Side chain swaps in a minibinder against prefoldin subunit beta

A phenylalanine near the end of a helix marked one edge of the site on prefoldin subunit beta, a chaperone subunit from unclassified Candidatus Micrarchaeota. Every structure and binding outcome here came from a model, and none was measured.

Target sequence: MAEQQLTEGQKKDLGDYQSLQQQMQMLMMQKQQLAVAQAENKAAVEAVEKAEGKVYRFAGSVLVEKDKTALKEELANEAETLELRAKVIDKQEKQARERLAALVKKLETEFGGAKGE

Starting binder, 93 residues: SRPARQAEQVLQFFGLSPENAQRVKSLLQEARDRLRRGARNVPLRLGPIRVRVIAKAGLIFVFIYLQIGPGTEEAAPVVLQDLDELRELIDAI

Folding the sequences together gives this model.
């Protein structure tokens, strides 16, 4: 049972894959965090819409009374900001997936295409 | 386990439907069977999924492709230590 050694080029490309995979995992984690923030914002908007009486918002660990109309506007502005950030993350994810696909095809060629390896 | 974590990463990366996850599983099962019979480089396809599994340098390289449009594929590799890890990967998908 003889095992072949990896070439220096193959080692480098595998390392590049590992680095890009780590970048992809970071982007997916950021995307998940952003999706959670968007869901929380949506829930807050609905709760304020239905509220009868005073509304409150955390400022750090301190709970602060807010004007209902002012809070609605704050939540709407935050929703818009979250949407813009989501678009940036989606673009970065798409670009990273394209780079990964290209690198995977390169790896497949390097490991599968050479005779005697 | 390491192969189980890799399986979760593959599923999350592609966003595979249950049907496509089963396709990946079936293709990798066939590839493993061929590797056990002595094949070293196994290309297989089922629907929008294609795989290539290569035994080289004492490792198992699993290349998974998902077709997402005309001429467009998403791709991910998995590097495994042996056929037992491949079995674990298959079981976790």
């Amino acid at each position: 049972m003889a095992e072949q050694q990896l070439t220096e080029g193959q080692k480098k490309d595998l390392g590049d894959y590992q680095s890009l995979q780590q970048q992809m995992q970071m982007l997916m984690m950021q995307k998940q965090q952003l999706a959670v923030a968007q869901a929380e914002n949506k829930a807050a908007v609905e709760a304020v819409e239905k509220a009868e009486g005073k509304v409150y918002r955390f400022a750090g660990s301190v709970l602060v009374e807010k004007d209902k109309t002012a809070l609605k506007e704050e939540l709407a502005n935050e929703a818009e900001t979250l949407e813009l950030r989501a678009k940036v993350i989606d673009k970065q994810e798409k670009q990273a997936r394209e780079r990964l696909a290209a690198l995977v095809k390169k790896l497949e060629t390097e490991f599968g295409g050479a005779k005697g390896e | 386990s390491r192969p189980a974590r890799q399986a979760e990463q593959v599923l999350q990366f592609f966003g595979l439907s249950p049907e496509n996850a089963q396709r990946v599983k079936s293709l990798l099962q066939e590839a493993r069977d061929r590797l056990r019979r002595g094949a070293r480089n196994v290309p297989l396809r089922l629907g929008p999924i294609r795989v290539r599994v290569i035994a080289k340098a004492g490792l198992i390289f699993v290349f998974i492709y998902l077709q997402i449009g005309p001429g467009t594929e998403e791709a991910a590799p998995v590097v495994l230590q042996d056929l037992d890890e491949l079995r674990e990967l298959i079981d976790a998908i």

That phenylalanine, target F111, met I54, K56 and F61 of the binder's sheet. Other sheet residues lay along target V104, K105 and E108, while the binder's first helix reached target Q21, M24, M28, R97 and L100.

With A75L in the binder's fourth strand, predicted affinity was lower. The alanine had rested against target A101 and V104, and the variant could not be placed reliably. Leucine may have been too bulky for that spot.

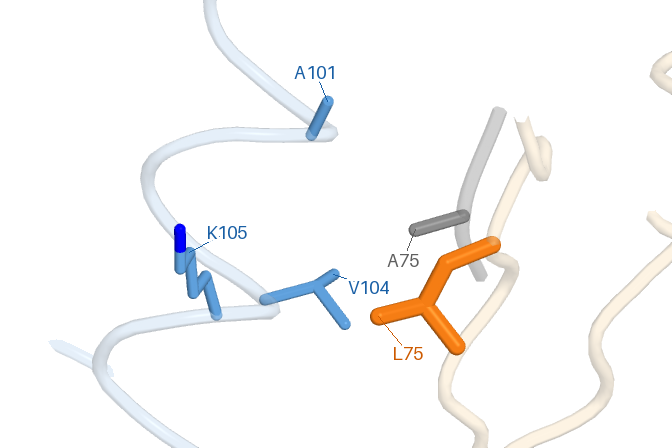
A75L near target A101, V104 and K105, with the old side chain gray, the new one orange and target residues blue. Each close-up shows one of several predicted models, with close polar atoms joined by dashes; the discussion ignores those that don't recur across predictions.

The K56I form was predicted to grip the target less tightly. In the second strand, lysine had lain against target F111; with isoleucine, no dependable pose emerged. A short, branched side chain may be a poor substitute for a long, flexible, charged one here.

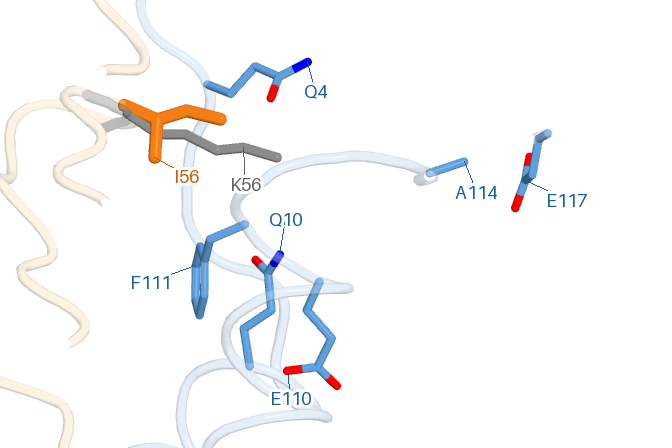
K56I near target Q10, E110 and F111.

Carrying R40K and E73R, the binder was predicted to underperform the best design so far, and its position became uncertain. Loop residue R40 had made no lasting contact, while E73 in the fourth strand had formed a salt bridge with target K105. Charge repulsion was possible, but the two swaps could not be separated.

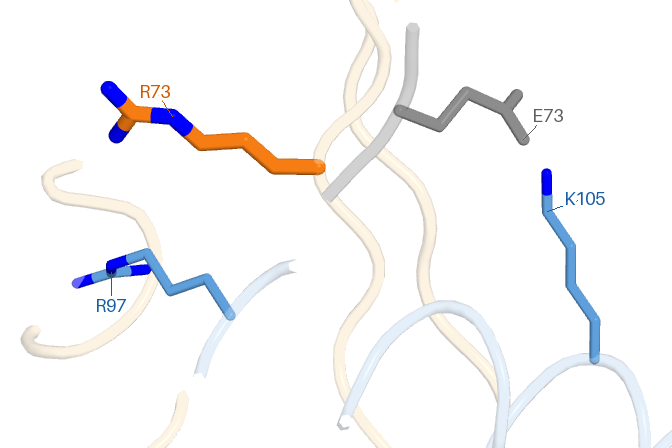
E73R overlaid on the earlier design's pose, near target R97 and K105.

After R52H, the best design so far remained the better predicted binder. This second-strand arginine had leaned on target E108 and formed a salt bridge with it. Histidine, shorter and mostly neutral, gave no trustworthy pose, perhaps because this design relied on that charge pair.

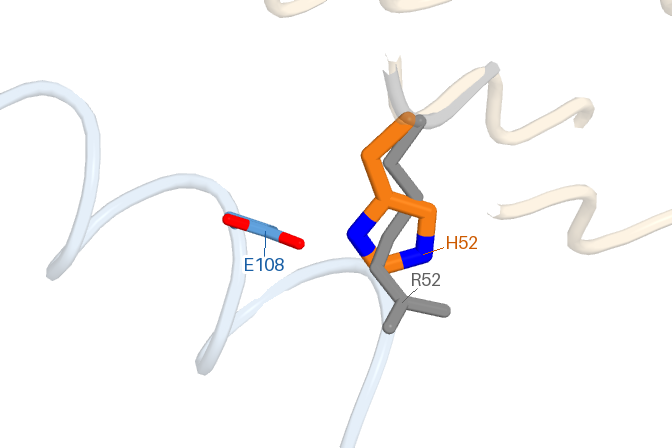
R52H overlaid on the earlier design's pose, near target E108.

With F13E and A57Y in the sequence, predicted affinity was about unchanged, and neither was kept. Helix residue 13 traded contacts with target M24, R97 and L100 for a hydrogen bond to target Y17. In a loop, the new tyrosine extended alanine's contact with target L6 to Q4, Q5 and F111, while binder K56 left F111. Gains and losses may have cancelled.

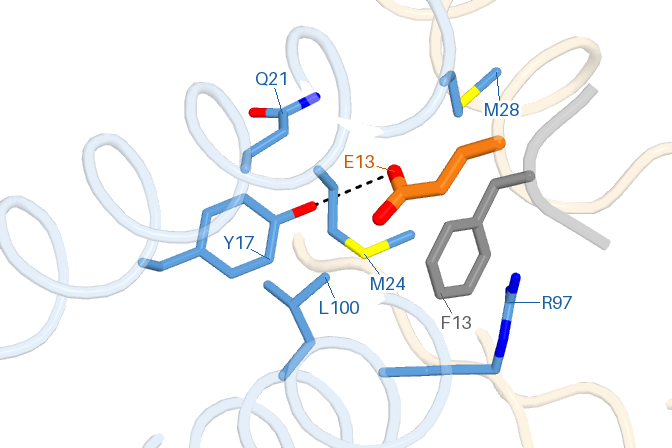
F13E near target Y17, M24, R97 and L100.

The A76W form was predicted to grip more tightly and became the best design so far. In the fourth strand, alanine had only grazed target V104, whereas tryptophan reached target Q21, M24 and L100, probably covering hydrophobic surface left open before. Binder P77 gained a backbone hydrogen bond to target Q21 and V79 met target Y17, although contacts with target A101 and K105 were lost.

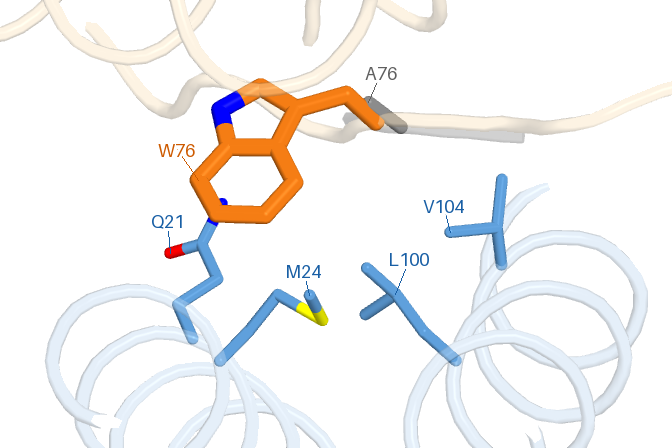
A76W near target Q21, M24, L100 and V104.

The variant carrying F13W and W76S fell far below the best design so far in predicted binding and could not be positioned with confidence. Binder F13 and W76 had both touched target M24 and L100. Enlarging one ring while removing the other may have spoiled that shared patch, though neither swap could be blamed alone.

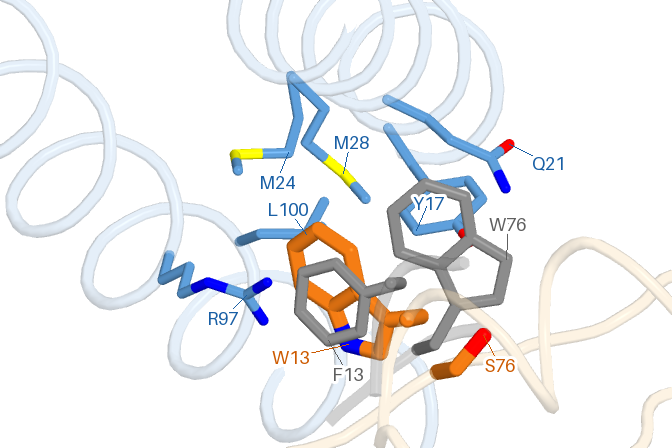
F13W and W76S near target Q21, M24, M28 and L100.

Against I54K, the best design so far stayed ahead in predicted binding. The second-strand isoleucine had covered target F111 and G112, but lysine kept only G112. Binder N41 also lost its hydrogen bond to the G112 backbone, and binder R50 its salt bridge to target E108. A charge beside the aromatic ring seemed to unsettle this edge.

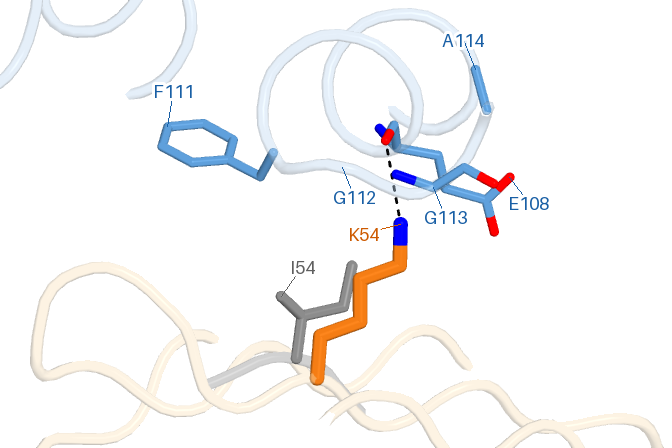
I54K near target E108, F111 and G112.

Once E73R was introduced alone, predicted affinity was about the same, and the swap was left out. The salt bridge to target K105 had already gone with A76W, and glutamate and arginine both merely brushed target A101, so there was apparently little to lose.

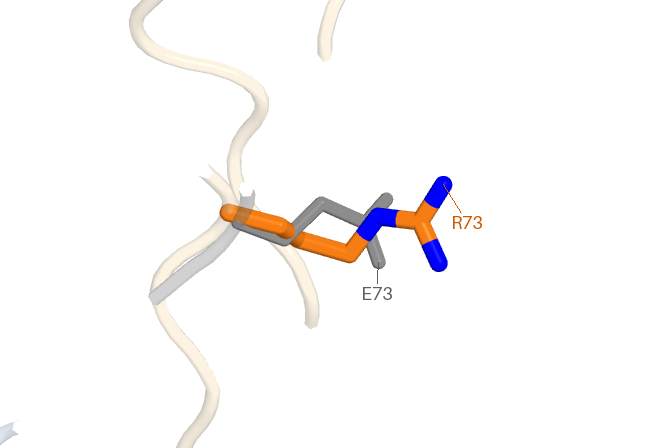
E73R, with no target residue close enough to be drawn.

The form with F61M and Y65F, both in the third strand, gripped more tightly in the prediction, and both swaps were carried forward. Methionine kept contact with target F111 but gave up L14. Residue 65 lost its hydroxyl and its hydrogen bond to target E108, yet now lay along target K105 and E108 as well as V104. Binder A75 regained target A101. A closer nonpolar fit may have helped, but neither swap was isolated.

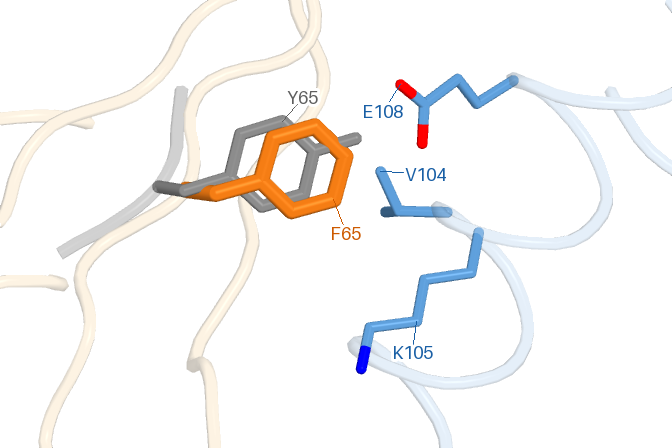
Y65F near target V104, K105 and E108.

Carrying W76R, the binder was computed to underperform the best design so far. Arginine left target Q21, M24 and L100 to rest against Y17 and hydrogen-bond to it. Binder F13 lost target M24 and binder Q9 lost target Q25. New contacts near target L6 and F111 apparently did not make up for uncovering the hydrophobic patch.

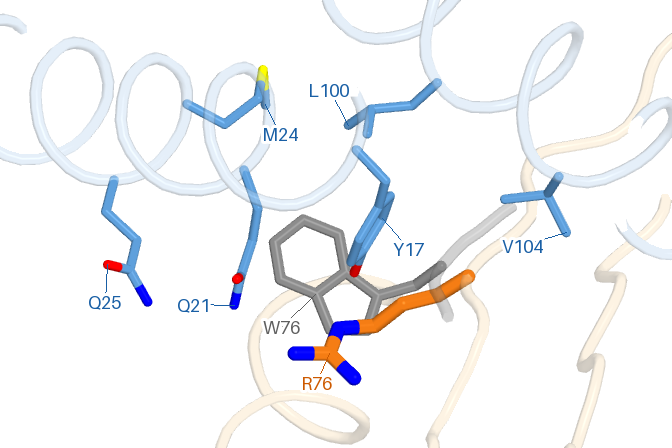
W76R near target Y17, Q21, M24 and L100.

After K56A and E74G, the best design so far was still the stronger predicted binder. Alanine 56 hardly reached target F111, and glycine in the fourth strand gave up the salt bridge to target R97. Either loss could have mattered, as could glycine's tendency to loosen a strand.

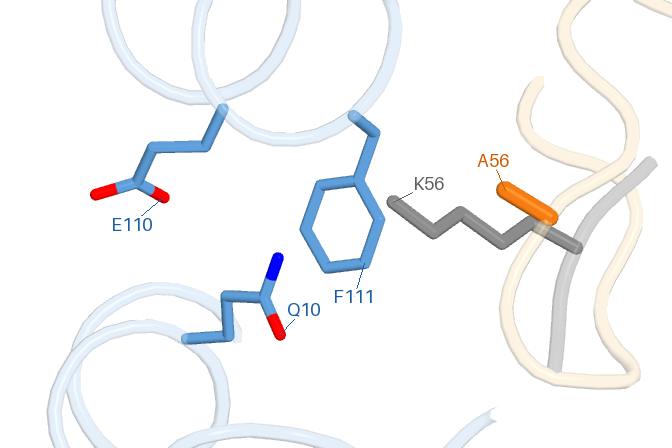
K56A near target Q10, E110 and F111.

With A57N in place, predicted affinity stayed about level, and alanine was retained. Both side chains touched target L6, so the amide seemed to add little in this loop.

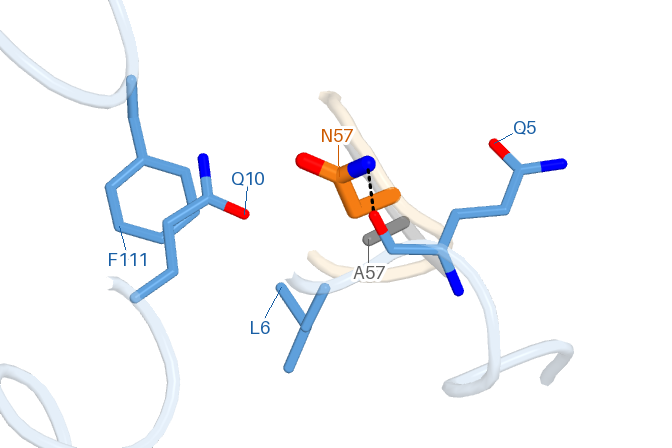
A57N near target Q5, L6, Q10 and F111.

The K56R form was predicted to grip about as tightly and was not adopted. Arginine exchanged contact with target F111 for a hydrogen bond to the backbone of target E110. Alongside the isoleucine and alanine variants, this suggested that a long, positive side chain suits position 56.

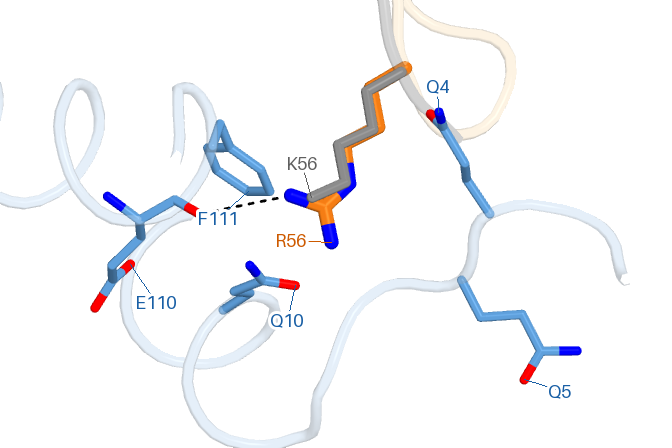
K56R near target Q10, E110 and F111.

Carrying P77L, the binder was predicted to outperform the best design so far and replaced it. In the fourth strand, leucine kept proline's contacts with target Y17 and V104 and its backbone hydrogen bond to Q21, and added a backbone hydrogen bond to Y17. Binder V79 lost that tyrosine. Leucine has the backbone NH that proline lacks and a larger nonpolar side chain, and either may have helped.

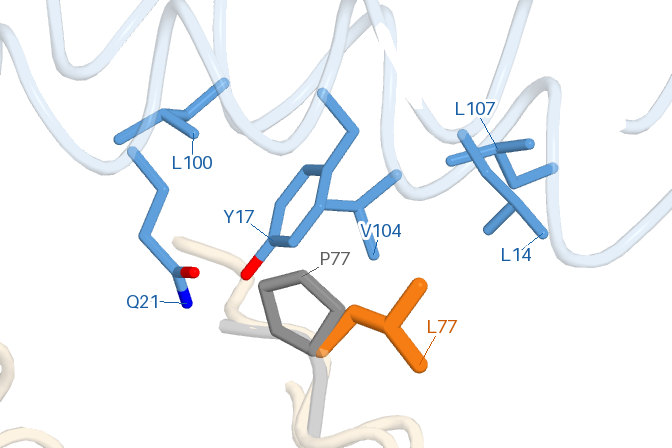
P77L near target Y17, Q21, V104 and L107.

With I54V, the best design so far was roughly matched in predicted binding and stayed in place. Valine only skimmed target F111 and G112, while binder N41 settled against G112. Staying nonpolar may explain why it was tolerated where lysine was not.

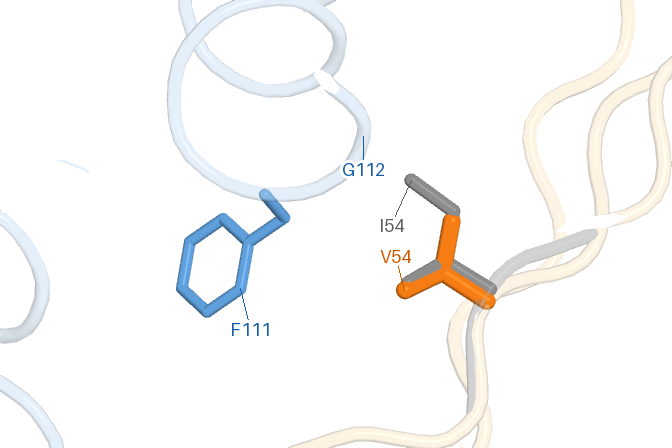
I54V near target F111 and G112.

Once A57L and L77R were in the sequence, predicted affinity was far lower, and no reliable pose was found. Binder A57 had touched target Q5 and L6, and binder L77 had sat against target Y17 and V104. Because position 57 had accepted other residues, a charge in the nonpolar site at 77 was the likelier cause, though it was not tested alone.

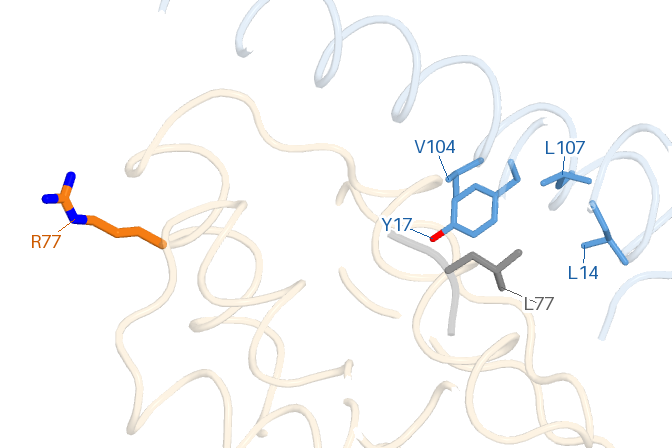
L77R overlaid on the earlier design's pose, near target L14, Y17, V104 and L107.

The E73A form gripped about as tightly in the model and was not kept. The glutamate had regained its salt bridge to target K105, whereas alanine only just reached target A101. That charge pair appeared to contribute little.

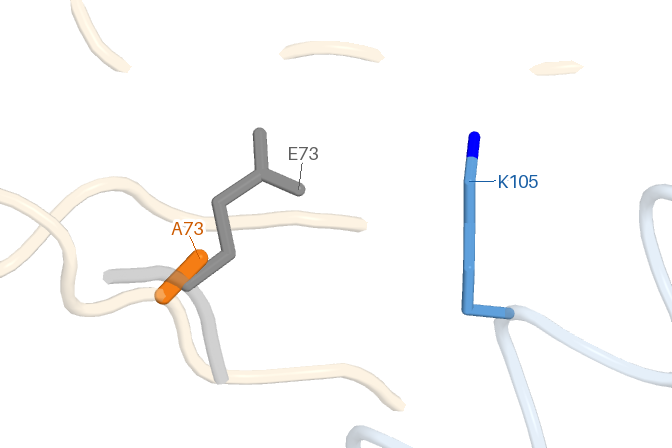
E73A near target K105.

Carrying R52H, the current binder was predicted to roughly match the best design so far, and arginine stayed. Histidine remained against target E108, with a hydrogen bond replacing the salt bridge. The same swap had weakened predicted binding in the starting design, so the intervening changes may have made this pair less important.

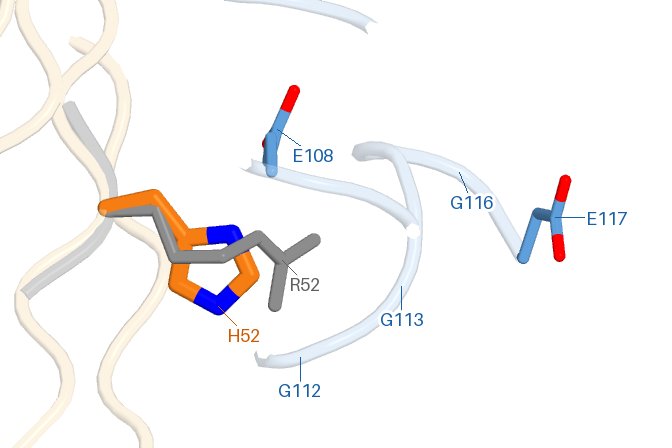
R52H near target E108 and G112.

The best design overall carried F61M, Y65F, A76W and P77L. It had a confidently modelled interface and was predicted to bind far better than the start.

Final sequence: SRPARQAEQVLQFFGLSPENAQRVKSLLQEARDRLRRGARNVPLRLGPIRVRVIAKAGLIMVFIFLQIGPGTEEAWLVVLQDLDELRELIDAI

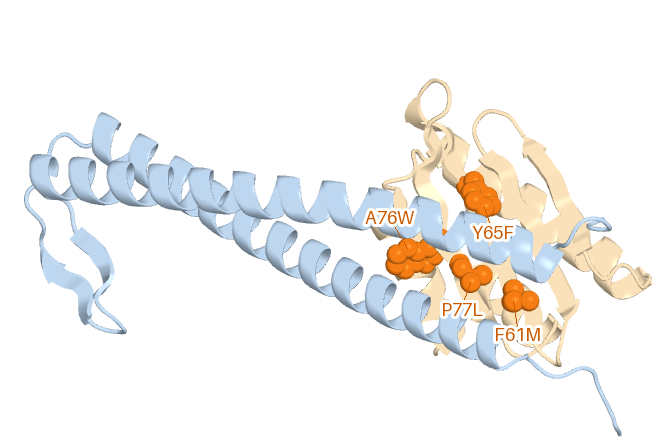
The whole final complex, with the target pale blue, the binder pale orange and side chains that differ from the start as orange spheres.

For this target, the predictions favored nonpolar cover across its helices, centred on the binder's fourth strand. That meant tryptophan at 76 over target Q21, M24 and L100, beside binder F13; leucine at 77 against target Y17 and V104, with its backbone hydrogen-bonded to Y17 and Q21; and a small residue at 75. Binder F63 and F65 covered target V104 and E108, while M61 and a nonpolar residue at 54 met target F111, though M61 and F65 were only tested together.

Around that core, the predictions favored lysine or arginine at binder position 56. Salt bridges from binder R50 and R52 to target E108 and from binder E74 to target R97 remained, although histidine could serve at 52 in the final background. Positions 57 and 73 tolerated some variety. The swaps to avoid were those adding bulk at 75, shortening 56, or placing a positive charge at 54, 76 and probably 77.